Biochemist: The target is a bacterial metal-sulfur cluster assembly factor, and the binder is a nanobody, numbered sequentially along its chain.

Target: MLSKDELLELIRPVIDPEVGFSIVDMGLIYEAAHNEDGTVNVTMTLTTPMCPLGPQIADEVVATLEKHPDISQATLQWSFSPSWNPATMASDEVKWAMGIFS

Starting nanobody: QVQLQQSGGGLVQAGGSLRLSCAASGRTSIIARMGWFRQAPGKEREFVGGIEVEDGEITYADSVRGRFTISRDDAKATVYLQMNSLKPEDTAVYYCATRLKAPVGIPLPTLNIWGQGTQVTVSS

Folding the sequences together gives this model.
Amino acid sequence: MLSKDELLELIRPVIDPEVGFSIVDMGLIYEAAHNEDGTVNVTMTLTTPMCPLGPQIADEVVATLEKHPDISQATLQWSFSPSWNPATMASDEVKWAMGIFS
Amino acid sequence: QVQLQQSGGGLVQAGGSLRLSCAASGRTSIIARMGWFRQAPGKEREFVGGIEVEDGEITYADSVRGRFTISRDDAKATVYLQMNSLKPEDTAVYYCATRLKAPVGIPLPTLNIWGQGTQVTVSS
Repeated sequence: MLSKDELLELIRPVIDPEVGFSIVDMGLIYEAAHNEDGTVNVTMTLTTPMCPLGPQIADEVVATLEKHPDISQATLQWSFSPSWNPATMASDEVKWAMGIFS
Repeated sequence: QVQLQQSGGGLVQAGGSLRLSCAASGRTSIIARMGWFRQAPGKEREFVGGIEVEDGEITYADSVRGRFTISRDDAKATVYLQMNSLKPEDTAVYYCATRLKAPVGIPLPTLNIWGQGTQVTVSS
């Protein structure tokens, strides 16, 4: 079974097309778990709940995970609680580009 | 368009000091922020400190506050990192970083420009 960190590395190539950073580095993946039956569950959020690209990003996450030989199926659920906060959730490189260091 | 050249670094004993320099060249008028990141083996690159070009506001990571000081020479488009009271935990490759002013339609990662990196090693 893959760890959360390993799953995040698999997802990292998925880019938010409006922001231009990996959704992992932006802190949009709240949970990822690999089950004993080979399935993966992902919980993720968006920069705003009204983002029209959400379904496209979700499809890319699922497709990317399902390329892995040890992953039989991936499912994704949305969460907007907590709201996305880049100051606490994004990597330092993303925060630097966004101008939100304090 | 903007290029960064770093200097300084090296090996020092714990408690010692080093000074790093970062000179920007090219279109330096489009630089909005300058600063420093570091990356230890097996870790993500982390923020150390930075300065806003417009108002001179300086921010430090908590782990270095009080020990590291950022200064600049506006005439040479150069920023310095004075590192005092160095600890073995400060051992890393140190990167100069700039963030460019944000023109319309540019993906955010392309606004980050990085220097080549310099090794700082603090022995116990």

Where is the site?

Structural biologist: It spans the target's loop from Pro17 to Phe21, helical residues including Asp92, Glu93, Trp96, Ala97 and Met98, and nearby Gly99 and Phe101. Every structure and binding outcome here is a model's prediction, with no assay behind it.

Biochemist: Is the target predicted to be bound less tightly after Leu108Met, in CDR3?

Structural biologist: No, about equally tightly, so we keep the starting design. Like leucine, methionine packs against the target's Phe21 and Met98 and hydrogen-bonds backbone to backbone with Val19. It adds packing on Val19, but one flexible hydrophobic chain seems as good as the other.

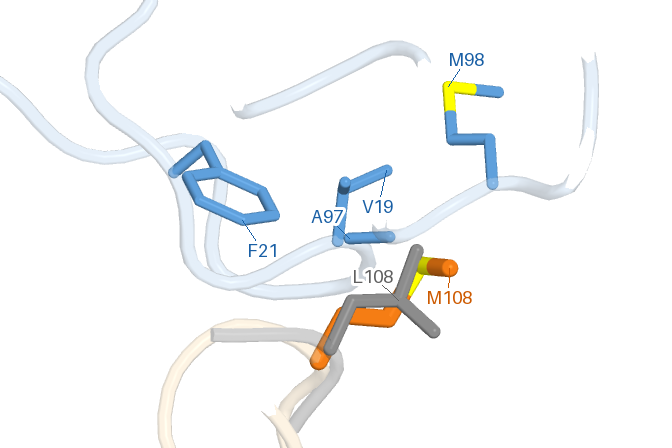
Leu108Met beside target Val19, Phe21 and Met98, with the old side chain gray, the new one orange and the target blue. Only one of the repeated predictions is pictured each time, with dashes for its possible hydrogen bonds; the discussion ignores those that don't recur across predictions.

Biochemist: Is Gly35Ile/Thr98Ile/Leu108Phe likely to gain or lose affinity?

Structural biologist: Likely to lose a great deal, with no reliable pose. In the starting design, CDR1's Gly35 grazes the target's Trp96, and CDR3's Thr98 bonds to it through the backbone. Added bulk might crowd that tryptophan, though the three edits can't be separated.

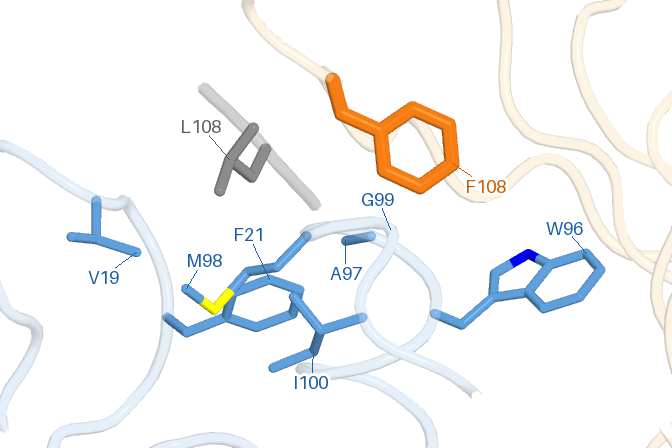
Leu108Phe overlaid on the earlier pose, near target Val19, Phe21 and Met98.

Biochemist: Would Arg33Tyr/Leu108Phe/Pro109Asp be worth keeping?

Structural biologist: No, predicted binding declines sharply, and the placement becomes uncertain. CDR1's Arg33 had packed on the target's Trp96 and hydrogen-bonded to its backbone, while Pro109 lay against the target's Gly20 and Phe21. Both parts of the interface change together, so either could be responsible.

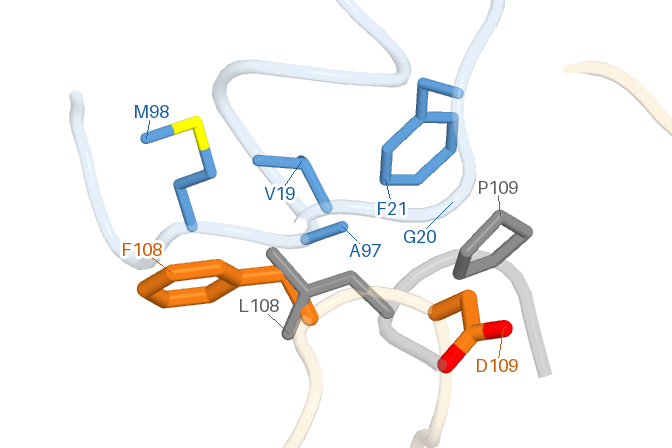
Leu108Phe/Pro109Asp beside target Val19, Gly20 and Phe21.

Biochemist: Is Met34Phe/Leu108Glu/Pro109Ile a stronger binder in the model?

Structural biologist: No, far weaker, and it has no dependable pose. Met34, in CDR1, only brushed the target's Trp96. Glutamate would put a charge where leucine met the target's hydrophobic Phe21 and Met98, a plausible cost that this combination doesn't isolate.

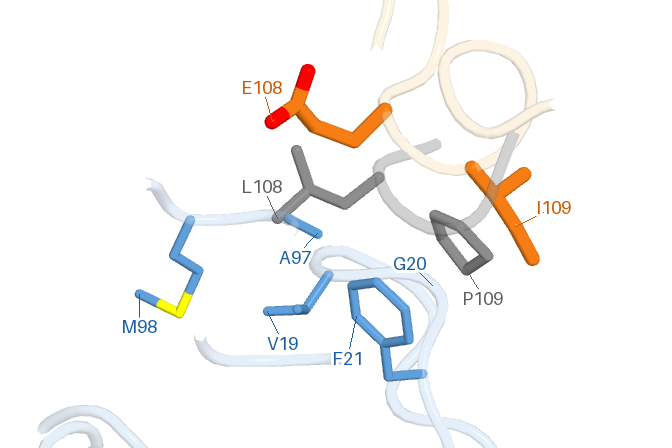
Leu108Glu/Pro109Ile near target Val19, Phe21 and Met98.

Biochemist: Should Leu108Ile/Pro109Tyr keep, gain or lose binding?

Structural biologist: It is expected to keep it, which leaves the running best unchanged. Ile108 packs on the target's Val19, Ala97 and Met98, giving up Phe21 and the backbone bond to Val19. Tyr109 takes over that bond and still covers Gly20 and Phe21, so the exchange may simply even out.

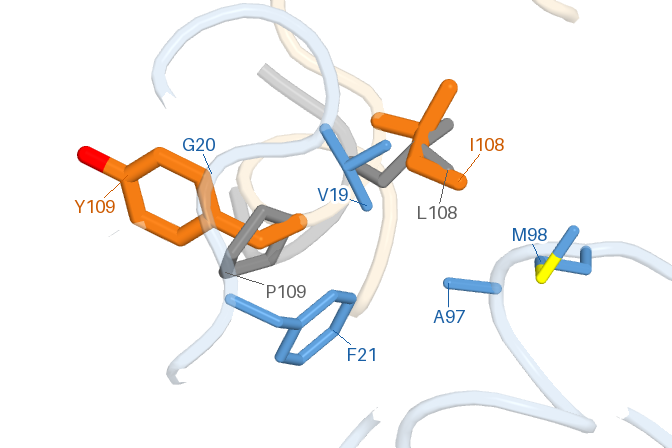
Leu108Ile/Pro109Tyr beside target Val19, Gly20, Phe21 and Met98.

Biochemist: A quick check on Arg99Tyr, in CDR3: gain, loss or wash?

Structural biologist: A predicted loss. Arginine packed on the target's Trp96 and Ala97 and hydrogen-bonded to the Ala97 backbone. The tyrosine variant can't be placed with confidence; perhaps a broad, rigid ring fits poorly where a flexible chain lay.

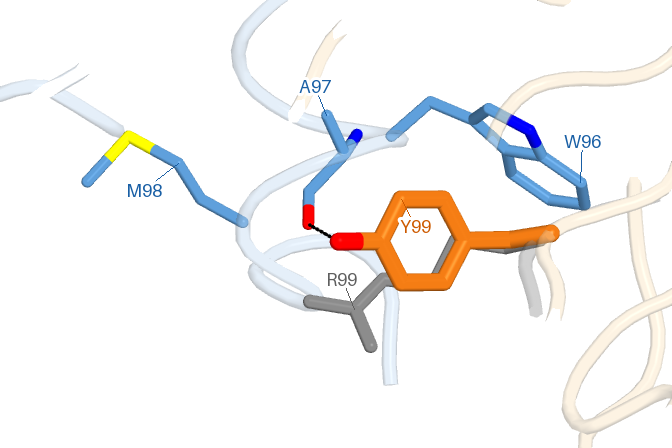
Arg99Tyr near target Trp96, Ala97 and Met98.

Biochemist: Does the model have the target bound less tightly after Gly50Tyr, in CDR2?

Structural biologist: Yes, much less tightly, with no trustworthy pose. Gly50 sits at the edge of the target's Trp96. I infer that having no side chain there leaves room that tyrosine would fill.

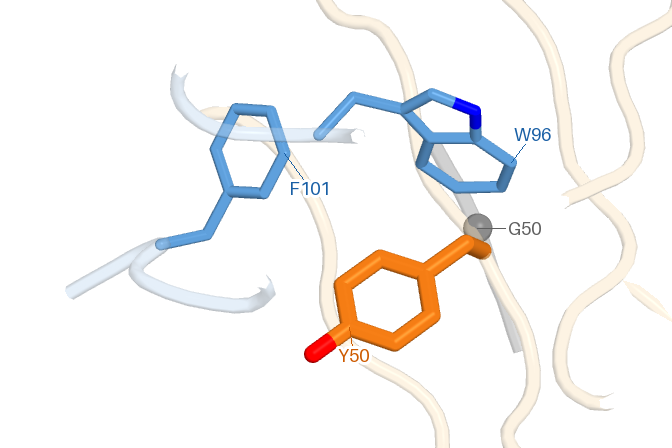
Gly50Tyr near target Trp96 and Phe101.

Biochemist: How about Gly35Leu alone: is affinity likely to rise or fall?

Structural biologist: Likely to fall steeply, and the model finds no convincing arrangement. This round isolates position 35. Leucine could in principle pack well on the target's Trp96, but glycine's slight contact probably reflects space that the tryptophan needs.

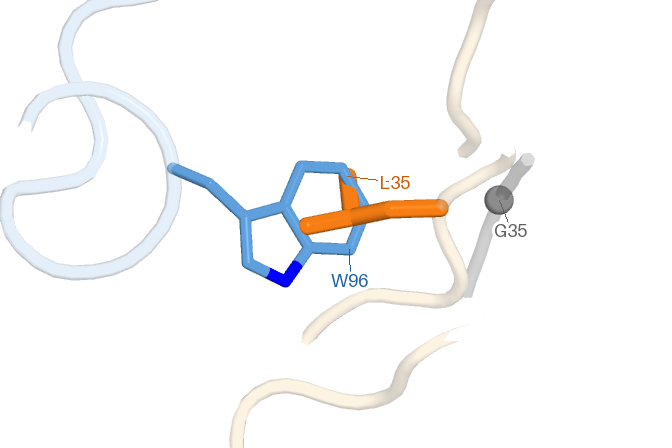
Gly35Leu overlaid on the earlier pose, beside target Trp96.

Biochemist: If Gly35His/Thr59Asp/Arg99Trp were adopted, would it help binding?

Structural biologist: No, computed binding drops heavily and the pose is unresolved. Two rings are introduced beside the target's Trp96, and CDR2's Thr59, which packed on the target's Ser102, becomes charged. Crowding would fit the earlier rounds, but no one edit can be blamed.

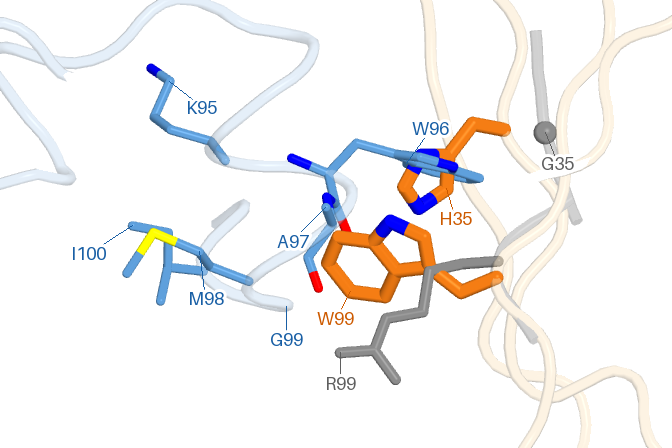
Arg99Trp and Gly35His overlaid on the earlier pose, near target Trp96 and Ala97.

Biochemist: Does Arg99Leu/Asn112Val come out as a stronger binder?

Structural biologist: Yes, it is predicted to be stronger and becomes the running best. Leu99 keeps the packing on the target's Trp96 and Ala97 but loses arginine's hydrogen bond. In CDR3, Asn112 had packed on the same pair and bonded to the target's Glu93 backbone; valine only skims all three. Compact nonpolar side chains may suit this surface by avoiding the cost of burying polar groups, though the credit belongs to the two edits together.

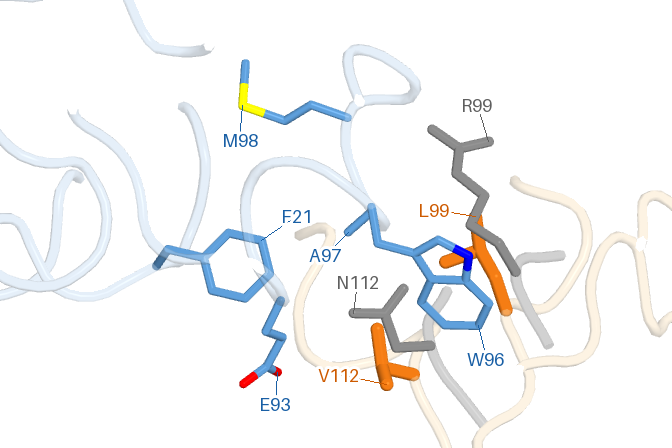
Arg99Leu/Asn112Val beside target Glu93, Trp96 and Ala97.

Biochemist: On that new background, is Gly35Tyr expected to keep, gain or lose binding?

Structural biologist: To lose much of it, without a credible pose. An aromatic ring might seem a good partner for the target's Trp96, but as with leucine, there appears to be no room where glycine sat.

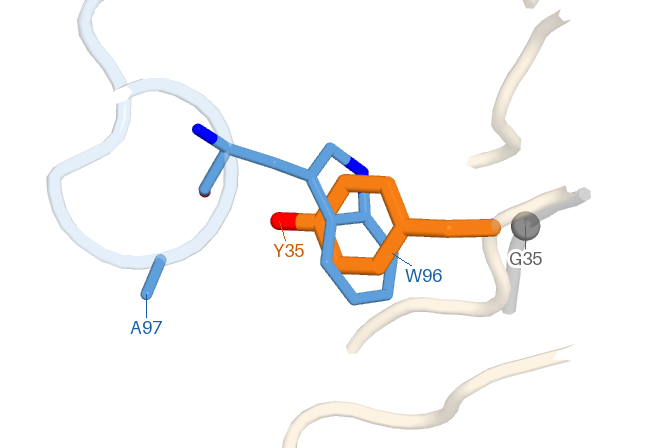
Gly35Tyr overlaid on the earlier pose, near target Trp96 and Ala97.

Biochemist: Arg33Asn/Pro109Ile: gain, loss or wash?

Structural biologist: A large predicted loss, with the docking left uncertain. Asparagine may be too short to reproduce arginine's packing and hydrogen bond with the target's Trp96. Isoleucine also replaces the proline resting on the target's Gly20 and Phe21, so the cause is ambiguous.

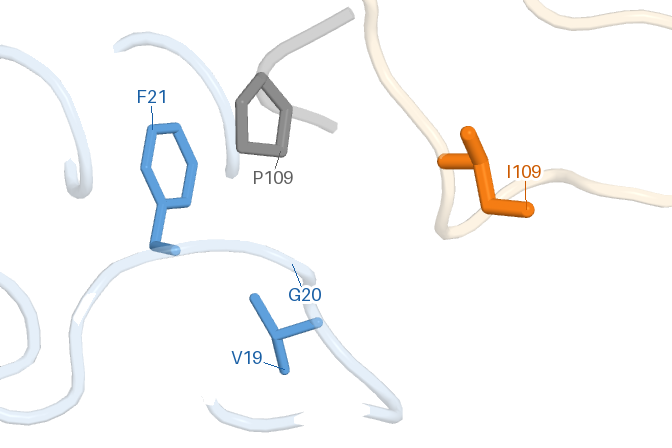
Pro109Ile overlaid on the earlier pose, beside target Val19, Gly20 and Phe21.

Biochemist: Will the modelled grip be looser after Arg33Asn/Met34Pro/Gly35Ser?

Structural biologist: Yes, far looser, and no pose stands out. All three original residues touch the target's Trp96, the last two only lightly. Besides the loss of arginine, proline could distort the backbone, and even serine takes up more room than glycine.

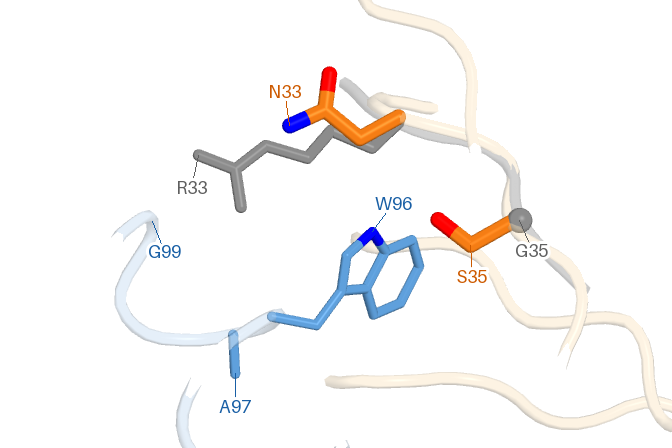
Arg33Asn and Gly35Ser overlaid on the earlier pose, near target Trp96, Ala97 and Gly99.

Biochemist: Is Pro103Ile/Val104Pro/Thr110Arg, all in CDR3, likely to gain or lose affinity?

Structural biologist: Likely to gain, and it becomes the running best. None of these positions touches the target consistently, before or after, and Leu108 actually loses its backbone bond to the target's Val19. The loop's shape may change, but the contacts don't explain the gain.

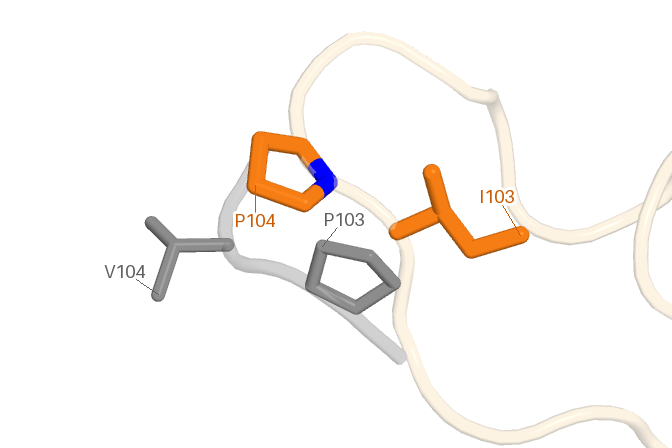
Pro103Ile and Val104Pro, with no target residue close enough to be drawn.

Biochemist: Would Arg33Gln/Leu99Tyr/Leu108Asp be worth adopting?

Structural biologist: No, predicted binding falls a long way, and the complex has no settled geometry. The edits remove arginine from beside the target's Trp96, swap in a ring where leucine packed on Trp96 and Ala97, and put a charge where Leu108 met the target's Phe21, Ala97 and Met98. Any of them could contribute.

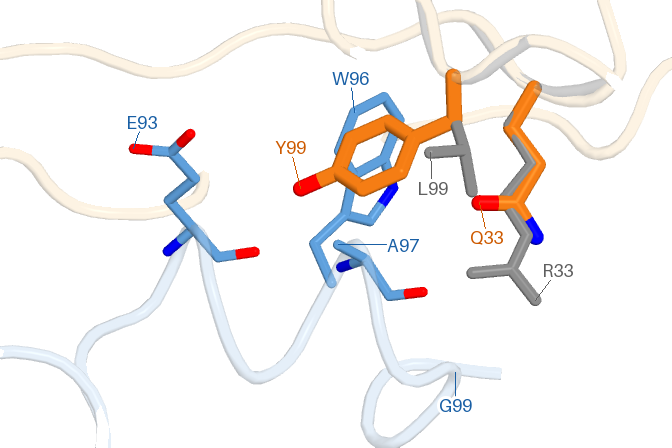
Leu99Tyr and Arg33Gln overlaid on the earlier pose, near target Trp96 and Ala97.

Biochemist: Is Arg33Tyr/Gly35Phe predicted to be a stronger binder?

Structural biologist: No, a much weaker one, lacking a well-defined pose. Two aromatics replace the hydrogen-bonding arginine and the glycine beside the target's Trp96. Bulk at position 35 could be enough to account for it, so we learn little about Tyr33 itself.

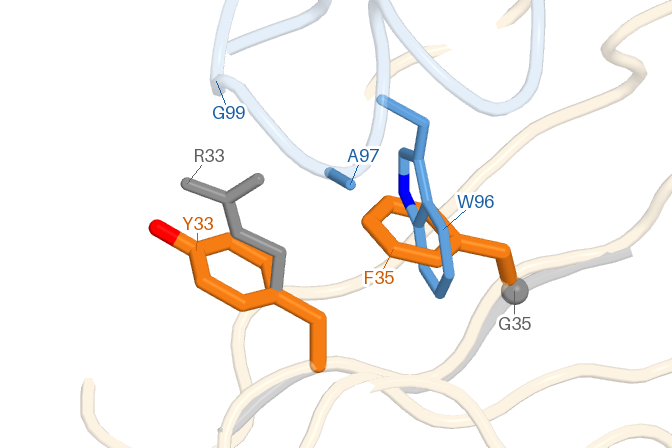
Arg33Tyr/Gly35Phe overlaid on the earlier pose, near target Trp96, Ala97 and Gly99.

Biochemist: What is expected of Leu99Asn/Pro107Val: binding kept, gained or lost?

Structural biologist: Lost, by a wide predicted margin. Asn99 still packs on the target's Trp96 and Ala97, while Val107 gives up proline's faint contact with the target's Gly20. Elsewhere, Arg33 loses its bond to the Trp96 backbone, and both Leu108 and Pro109 come away from the target's Phe21. That suggests a shift across the interface, which either edit might cause.

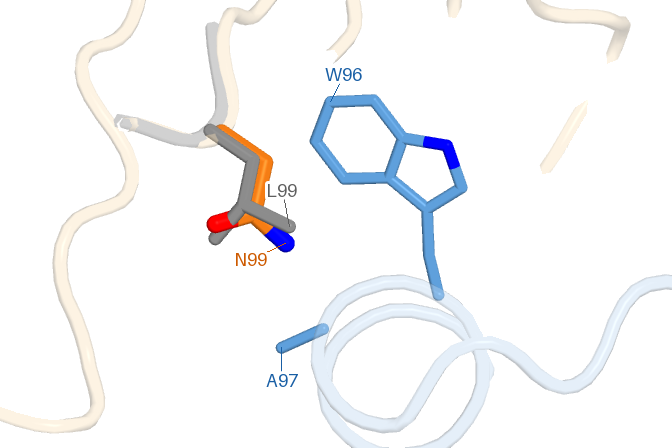
Leu99Asn beside target Trp96 and Ala97.

Biochemist: And Pro109Gly: gain, loss or wash?

Structural biologist: A large predicted gain, giving a new running best. Proline's packing on the target's Gly20 and Phe21 goes, but Gly109 bonds backbone to backbone with the target's Val19. Leu108 recovers its own bond to Val19, Pro107 now packs on that residue, and Val112 reaches Phe21. Glycine offers a backbone NH that proline lacks. Tyr109 also bonded to Val19, without a gain in its combination, so glycine's small size and flexibility may also help the loop settle.

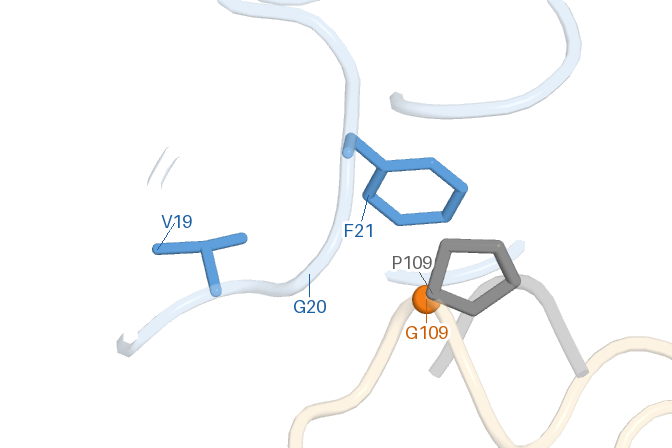
Pro109Gly beside target Val19, Gly20 and Phe21.

Biochemist: Which design is best overall?

Structural biologist: That one, carrying Arg99Leu/Pro103Ile/Val104Pro/Pro109Gly/Thr110Arg/Asn112Val. It is predicted to bind far better than the start, with a confidently modelled interface.

Final nanobody: QVQLQQSGGGLVQAGGSLRLSCAASGRTSIIARMGWFRQAPGKEREFVGGIEVEDGEITYADSVRGRFTISRDDAKATVYLQMNSLKPEDTAVYYCATLLKAIPGIPLGRLVIWGQGTQVTVSS

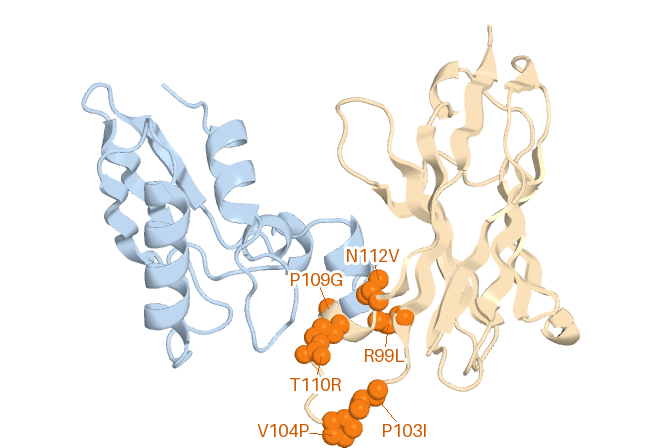
The final complex, with the target pale blue, the binder pale orange and the side chains that differ from the start as orange spheres.

Biochemist: So what does this target want from a binder?

Structural biologist: The predictions favor enclosing its Trp96 while leaving it room. The binder's Arg33, Phe37, Phe47, Ala97 and Leu99 pack on it, and Arg33 also bonds to its backbone, although that arginine was never changed alone. In the framework, Phe47 also meets the target's Asp92 and Phe101, and Trp114 hydrogen-bonds to its Glu93; those positions went untested.

At the target's loop, the predictions favor backbone bonds to Val19 from binder positions 108 and 109, with a nonaromatic hydrophobic side chain at 108 and glycine at 109. Leu99 and Val112 are favored as a compact nonpolar pair. They argue for keeping glycine at 35 and 50 and avoiding tyrosine at 99. Acidic residues or phenylalanine at 108 also look unpromising, though they appeared only alongside other edits.